# Tuning a minibinder against RutD

Aminoacrylate hydrolase RutD is a bacterial enzyme. The site considered here was largely helical, with a mix of hydrophobic, polar and charged side chains and further contributions from nearby loops and a strand.

Target sequence: MPSIRIHDIEMFYEFHGPAGGEPVILNNGVFMNTTSWAYQLPELARTYRVLTYDMRGQGRSDHPGGDYSFEQHAEDLVALMDALHIGKAHMVGTSYGGELNLMMGIAHPGRCRTLTIIASVSHSDPICRAIIERWILAARLGDGAGFFRLTYPDVYGETFLALHPELVPLAEERYAALDLPTAVRLLECFLRFDVTADLGRIKVPACIASAENDVLKPRKYGEIMHRGIAGSEFHVIPDSGHVVVVEKAAEVNSIILGFLAKHSA

Starting 74-residue minibinder: SGLEHIIYKTFVELLFVVAVDKDENGVANVLDVMIEMTDEEMVQRIYNKAAELVRKKGAKEGLRILEELWRERR

A model of the two together, with the target as the first chain:
Amino acid sequence: MPSIRIHDIEMFYEFHGPAGGEPVILNNGVFMNTTSWAYQLPELARTYRVLTYDMRGQGRSDHPGGDYSFEQHAEDLVALMDALHIGKAHMVGTSYGGELNLMMGIAHPGRCRTLTIIASVSHSDPICRAIIERWILAARLGDGAGFFRLTYPDVYGETFLALHPELVPLAEERYAALDLPTAVRLLECFLRFDVTADLGRIKVPACIASAENDVLKPRKYGEIMHRGIAGSEFHVIPDSGHVVVVEKAAEVNSIILGFLAKHSA
Amino acid sequence: SGLEHIIYKTFVELLFVVAVDKDENGVANVLDVMIEMTDEEMVQRIYNKAAELVRKKGAKEGLRILEELWRERR
Repeated sequence: MPSIRIHDIEMFYEFHGPAGGEPVILNNGVFMNTTSWAYQLPELARTYRVLTYDMRGQGRSDHPGGDYSFEQHAEDLVALMDALHIGKAHMVGTSYGGELNLMMGIAHPGRCRTLTIIASVSHSDPICRAIIERWILAARLGDGAGFFRLTYPDVYGETFLALHPELVPLAEERYAALDLPTAVRLLECFLRFDVTADLGRIKVPACIASAENDVLKPRKYGEIMHRGIAGSEFHVIPDSGHVVVVEKAAEVNSIILGFLAKHSA
Repeated sequence: SGLEHIIYKTFVELLFVVAVDKDENGVANVLDVMIEMTDEEMVQRIYNKAAELVRKKGAKEGLRILEELWRERR
């Protein structure tokens, strides 16, 4: 299994697609791992050299103790890119990974060819903060299945759940194995994130996609980022909740591929 | 192996959704990704569980698509 020492951790990564393709990096949502991109990966890998990886605290990468920060996530990604000889890449991120894309565009614009920011925020308002604080309380109960039961209405769209009611018990079983102490650290990292005042510094081409029915990170956040990032595209994906890369994969893939094609060599 | 369980469940869920939706390209893509990203034993476990769930739901056309594309990759 490919892994590499990045700073104080072993970091898991995989390449997909043609070795000579233009680089694309997929930045995970908070509880995702590299396998979570199964609906996007084949479509991108036809043309691009796609890097999937797990951040510190995620998946097959190390889950160290201590406080996390988006600054550290960005430094980890730059170190990974250096170790893998990637000078510049298209950055595609959902949720937590879209927040990392914002940080990359501010702190390391020379490493970013484009930013695709899906179902993300530049800050958490009092309601988003209260929802995430409830998630943290739920995680601290020590029951991953219970954590899922207390949180899933914030992330899945009504239409998607109506079509796939079997997913609730299946995902509950998956969350029973979640590393809850690390989940709390990642969520606390998110609560400290605010780059709204710095959005105007982003000169990297940006594409922002919000899901119409996202109650966790509503479309108003996409509007804020669109107003703050000059020249950015803004798309609202209809009839989807927060997990838009799964709920509306074809629409998401079309937006990603169309944007990358405009800015590829 | 909590992480291994998470990976297993992730693919089961994703494969189940595309099969129930009768998304032939989606089924092919998920099968190819799980073969690439995991070992032969895990791939078989994922397929068996997803097929069981599709059958229990009564999604006959989705099951036919899943079984046909699986045979092509066996």

The binder's first helix lay against two regions of the target, one around Thr35 and Tyr39 and the other running from Phe160 to Ala177. Its second helix met target Ala38, Pro42 and their neighbours, and its third reached Glu166 and Leu170.

Each candidate was made from the best design so far, called the working design, and compared with it. All structures and binding changes described here were computed predictions, not laboratory observations.

## I6R

Binder Ile6, in the first helix, rested against target Arg174 and Ala177. Replacing it with arginine brought a large predicted loss. Arg6 kept both contacts and hydrogen-bonded to the backbones of target Phe31 and Arg174, but it also put a positive charge beside that of Arg174. Repulsion probably outweighed the new bonds, and Ile6 stayed.

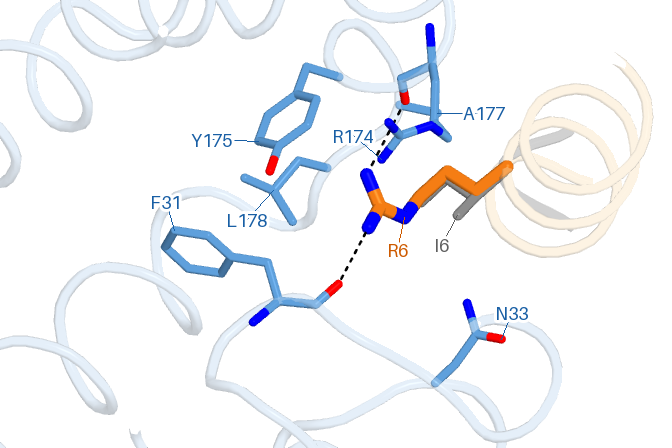
I6R near target Phe31, Arg174 and Ala177, with the old side chain in gray, the new one in orange and target residues in blue. The close-ups each come from a single predicted structure, whose polar contacts are dashed; only those that persist from model to model count as bonds in the text.

## E13I

This candidate put isoleucine in place of binder Glu13. That first-helix glutamate lay against target Leu167 and Leu170, hydrogen-bonded to the backbone of Ala171 and formed a salt bridge with Arg174. The result was far inferior by the score and was dropped. No reliable binding arrangement emerged, plausibly because a hydrocarbon side chain could supply neither polar interaction.

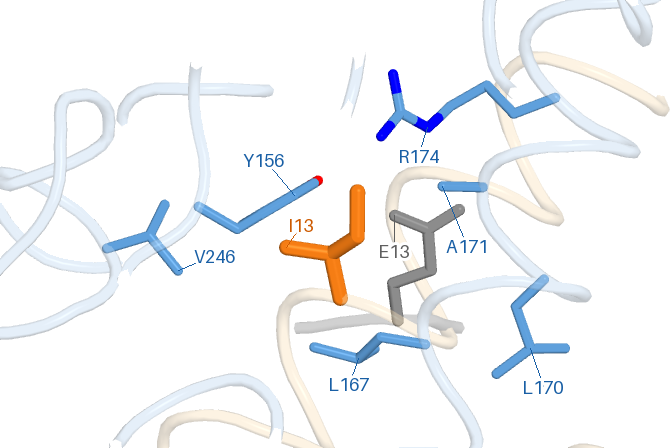
E13I laid onto the working design's pose, near target Leu167, Leu170, Ala171 and Arg174.

## V33A

In the second helix, binder Val33 touched target Ala38 and Pro42. Trimming it to alanine gave a predicted gain, and V33A entered the working design.

Ala33 kept both partners. Elsewhere, binder Phe11 reached target Ala38 and binder Met37 reached Thr34 and Leu41, although binder Val17 lost touch with Leu167. The smaller side chain may have let its neighbours settle closer to the target.

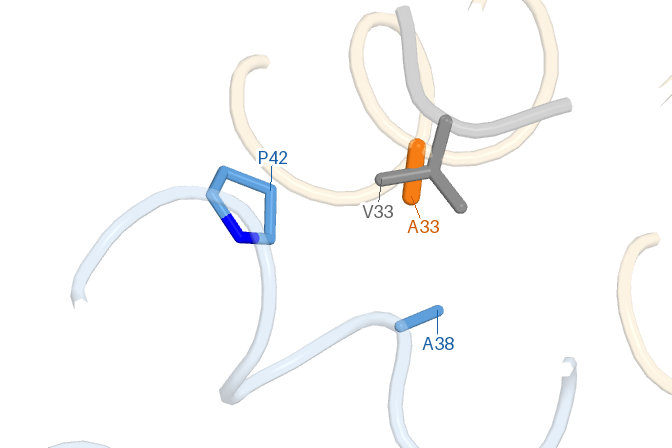
V33A beside target Ala38 and Pro42.

## K9M

Binder Lys9, in the first helix, formed a salt bridge with target Glu173 and leaned on Arg174. The candidate with methionine here was superior by the score and became the working design.

Met9 lay against target Leu170, Glu173 and Arg174, while binder His5 picked up a hydrogen bond to Glu173. Charged residues have hydrocarbon stems, and covering these along with Leu170 was apparently worth more than the salt bridge.

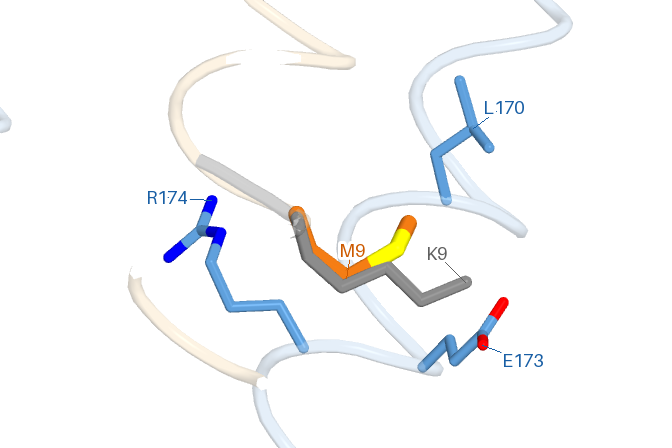
K9M with target Leu170, Glu173 and Arg174.

## D21T

Near the end of the first helix, binder Asp21 hydrogen-bonded to target His164. A threonine replacement produced a large predicted loss and was not kept. Thr21 found no lasting partner, the binder shifted, and its Glu13 no longer nestled against target Arg174. The bond to His164 may therefore have helped hold the whole helix in position.

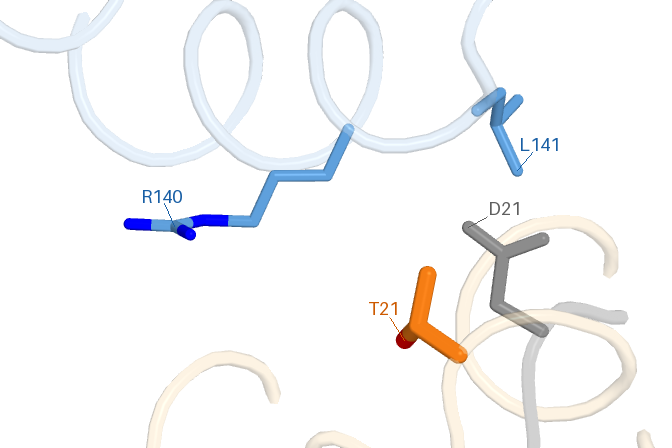
D21T with the old binder laid onto the new pose, near target Arg140 and Leu141.

## H5N

Binder His5, early in the first helix, touched target Glu173 and hydrogen-bonded to it. Exchanging it for asparagine left predicted binding essentially unchanged, so histidine stayed. Asn5 merely grazed Glu173, which suggested that the histidine's hydrogen bond contributed little.

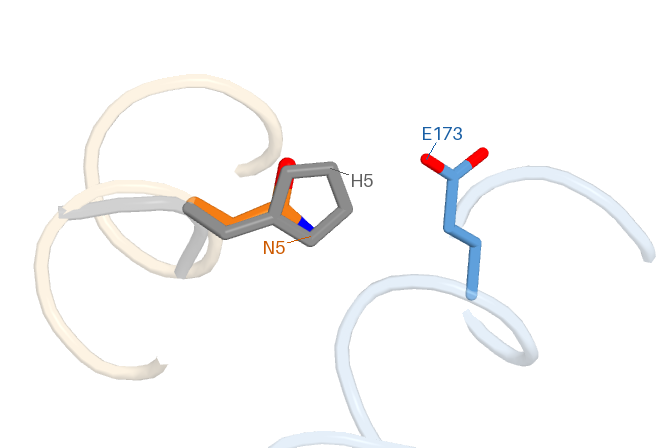
H5N next to target Glu173.

## H5F

The same binder histidine, with its bond to target Glu173, was next replaced by phenylalanine. This candidate was far inferior by the score and was set aside. It could not be placed on the target with confidence. Since asparagine had been tolerated, a bulky, wholly nonpolar ring at this polar spot was a likelier cause than the missing bond.

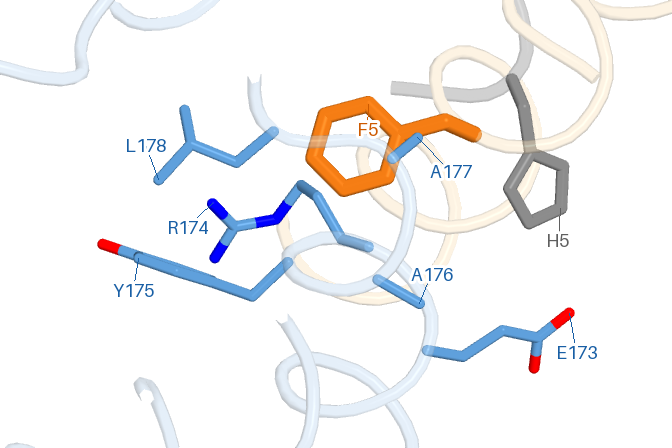
H5F laid onto the working design's pose, alongside target Glu173 through Leu178.

## L14M

Binder Leu14, midway along the first helix, sat against target Tyr39 and Val246, and its backbone hydrogen-bonded to Tyr39. With methionine there, the candidate was about level by the score, and leucine was retained. Met14 preserved the Tyr39 interactions and touched target Ser36 in place of Val246, seemingly an even trade for a flexible side chain of similar size.

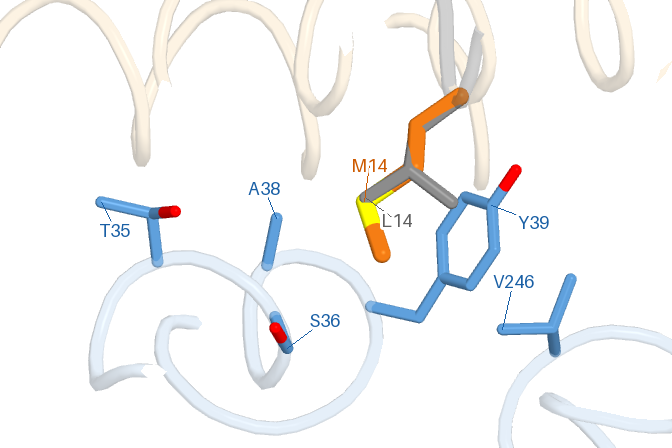
L14M among target Ser36, Tyr39 and Val246.

## A33S

Serine added a hydroxyl to binder Ala33, which rested on target Ala38 in the working design. A large predicted loss followed, so alanine remained. The candidate had no dependable pose to inspect. Taken with the earlier valine, the result suggested a snug, nonpolar spot, where extra bulk cost something and a hydroxyl stripped of water cost much more.

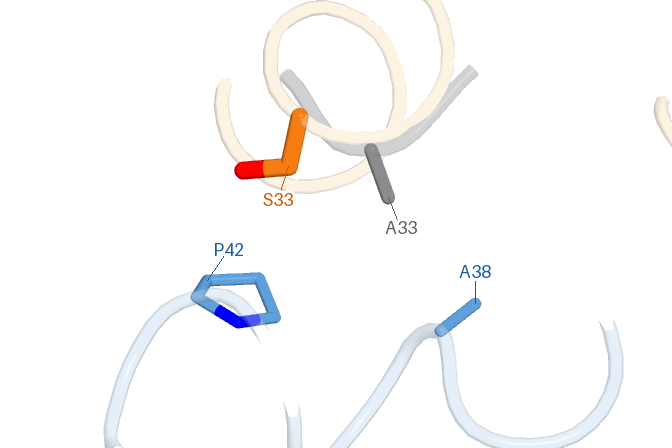
A33S beside target Ala38 and Pro42.

## V18I and D21H

Two first-helix replacements came together: isoleucine for binder Val18, which touched target Tyr39, and histidine for binder Asp21, the partner of target His164. The pair was far inferior by the score, and neither was kept. How this candidate would sit on the target was uncertain. Losing Asp21 was a plausible cause, given D21T, but the larger residue at position 18 could also have contributed.

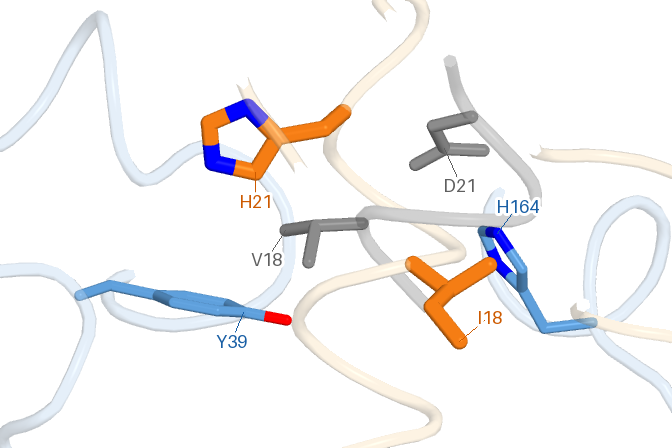
V18I and D21H laid onto the working design's pose, with target Tyr39 and His164.

## N29T

Binder Asn29, in the second helix, lay against target Pro42 and hydrogen-bonded to Glu43. Changing it to threonine gave a predicted loss, so asparagine stayed. Thr29 touched target Tyr39 and Pro42 but made no bond to Glu43. Binder Asn25 also lost its bond to Glu43, and binder Met37 parted from target His16. Threonine's shorter reach probably disrupted the polar network around the glutamate.

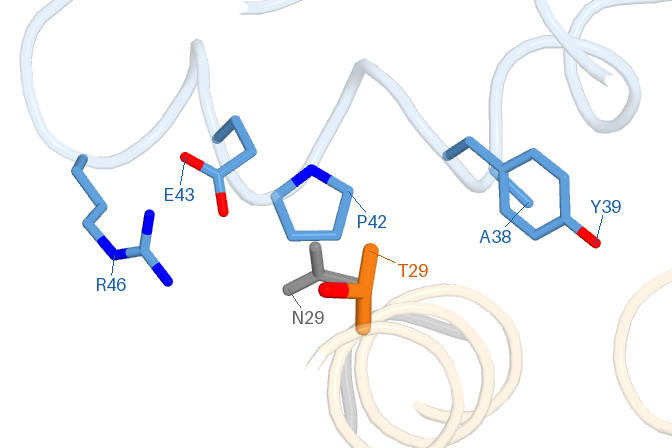
N29T near target Tyr39, Pro42 and Glu43.

## L14F

Phenylalanine took the place of binder Leu14, the neighbour of target Tyr39 and Val246. The predicted loss was large, and the working design stood. No trustworthy pose was found. Because leucine and methionine both fitted, the space probably suited an aliphatic chain but not a broad, rigid ring.

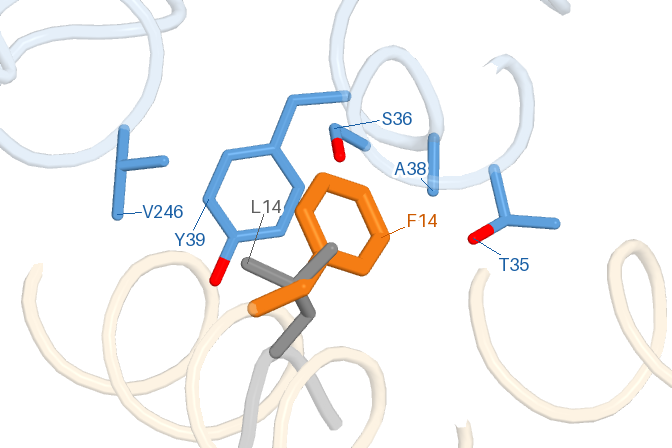
L14F laid onto the working design's pose, near target Ser36, Tyr39 and Val246.

## M9N

Binder Met9, which spanned target Leu170, Glu173 and Arg174, was replaced by asparagine. The candidate was inferior by the score, and methionine stayed. Asn9 reached only Arg174, and the bond between binder His5 and target Glu173 disappeared. Like the comparison with lysine, this pointed to the value of a long, nonpolar side chain that extended to Leu170.

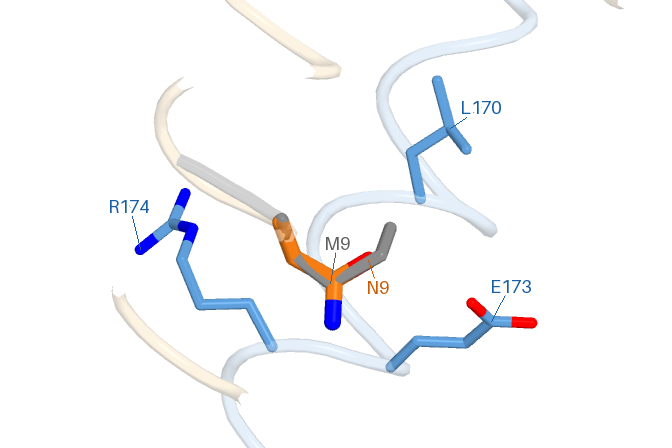
M9N with target Leu170, Glu173 and Arg174.

## L53V

From the third helix, binder Leu53 touched target Leu170. Shortening it to valine made no appreciable difference by the score, so the replacement was not adopted. Val53 still met Leu170, and binder Phe16 joined it there. Binder His5 lost its bond to target Glu173, and binder Glu36 stopped leaning on target His16. These small adjustments may have cancelled out.

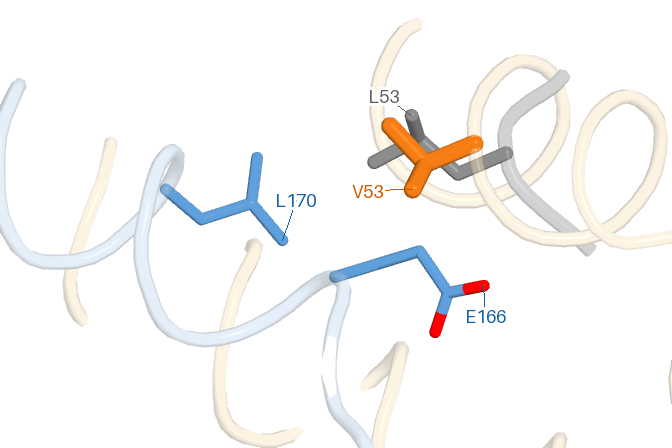
L53V near target Glu166 and Leu170.

## L3M and V18A

This candidate changed opposite ends of the first helix. Binder Leu3, which touched target Gly59 and Arg60, became methionine, and binder Val18, against target Tyr39, became alanine. Together they yielded a predicted gain, and both were carried forward.

Met3 kept the loop contacts and added target Asn33. Ala18 still touched Tyr39 and now hydrogen-bonded to it through its own backbone. Binder Asn29 gained a bond to the Tyr39 backbone and closer contact with Glu43, while binder Asp32 reached Pro42. Longer reach at position 3, a closer approach at position 18, or both could have been responsible, as neither replacement was tested alone.

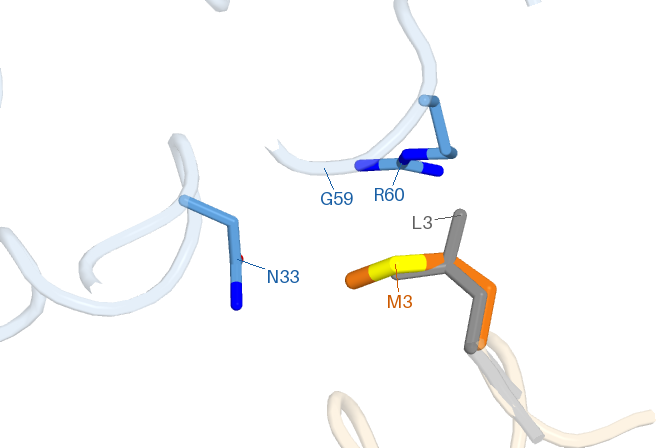
L3M beside target Asn33, Gly59 and Arg60.

## V17F and M37S

Phenylalanine replaced binder Val17, which met target Phe160 and His164 from the first helix. Serine also replaced binder Met37, which covered target His16, Thr34, Thr35 and Leu41 from the second. The combination was roughly neutral by the score and was not taken up.

Phe17 added target Leu167, whereas Ser37 only brushed Glu14 and His16. Binder Glu13 lost its contact with Leu167 and its bond to Ala171, and binder Ala18 lost its bond to Tyr39. A benefit at one position may have offset a cost at the other, or both may have mattered little.

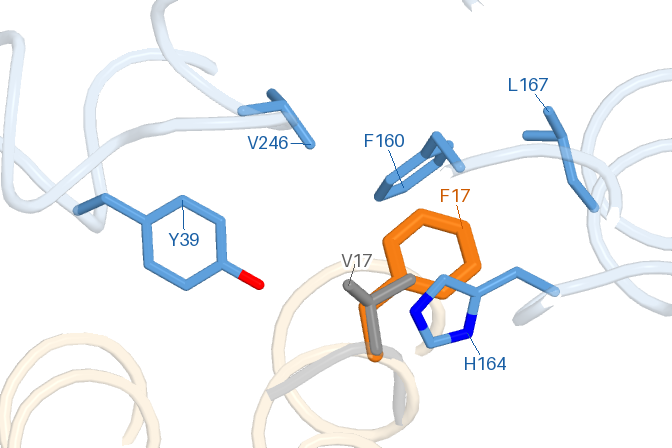
V17F among target Phe160, His164 and Leu167.

## The design with L3M, K9M, V18A and V33A

The best design overall was the candidate that added L3M and V18A to V33A and K9M. It was far superior to the start by the score, and its interface was predicted with confidence.

Final sequence: SGMEHIIYMTFVELLFVAAVDKDENGVANVLDAMIEMTDEEMVQRIYNKAAELVRKKGAKEGLRILEELWRERR

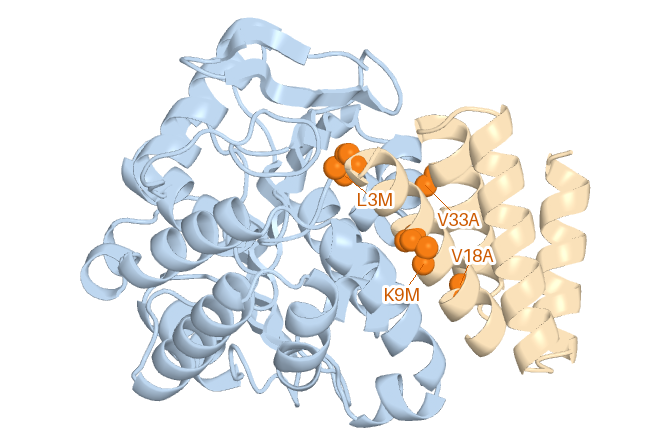
The whole final complex, with the target in pale blue, the binder in pale orange and the side chains changed by L3M, K9M, V18A and V33A as orange spheres.

## What RutD wanted from a binder

The predictions favored a first helix secured by polar anchors: binder Glu13 against target Arg174 and the Ala171 backbone, and binder Asp21 against His164. On the second helix, they preferred Asn29, which could bond to target Glu43.

Around these anchors, they favored nonpolar side chains sized to their spaces. Methionine at binder position 9 covered target Leu170 and its charged neighbours, isoleucine suited position 6, and either leucine or methionine served at 14. Alanine did best at 33, facing target Ala38 and Pro42. Methionine at 3 and alanine at 18 were favored as a pair, while position 5 tolerated asparagine and position 53 tolerated valine.

The changes to avoid, by the same predictions, were removing the anchors, placing arginine at 6 beside target Arg174, putting phenylalanine at 5 or 14, and using a short polar side chain at 9 or 33.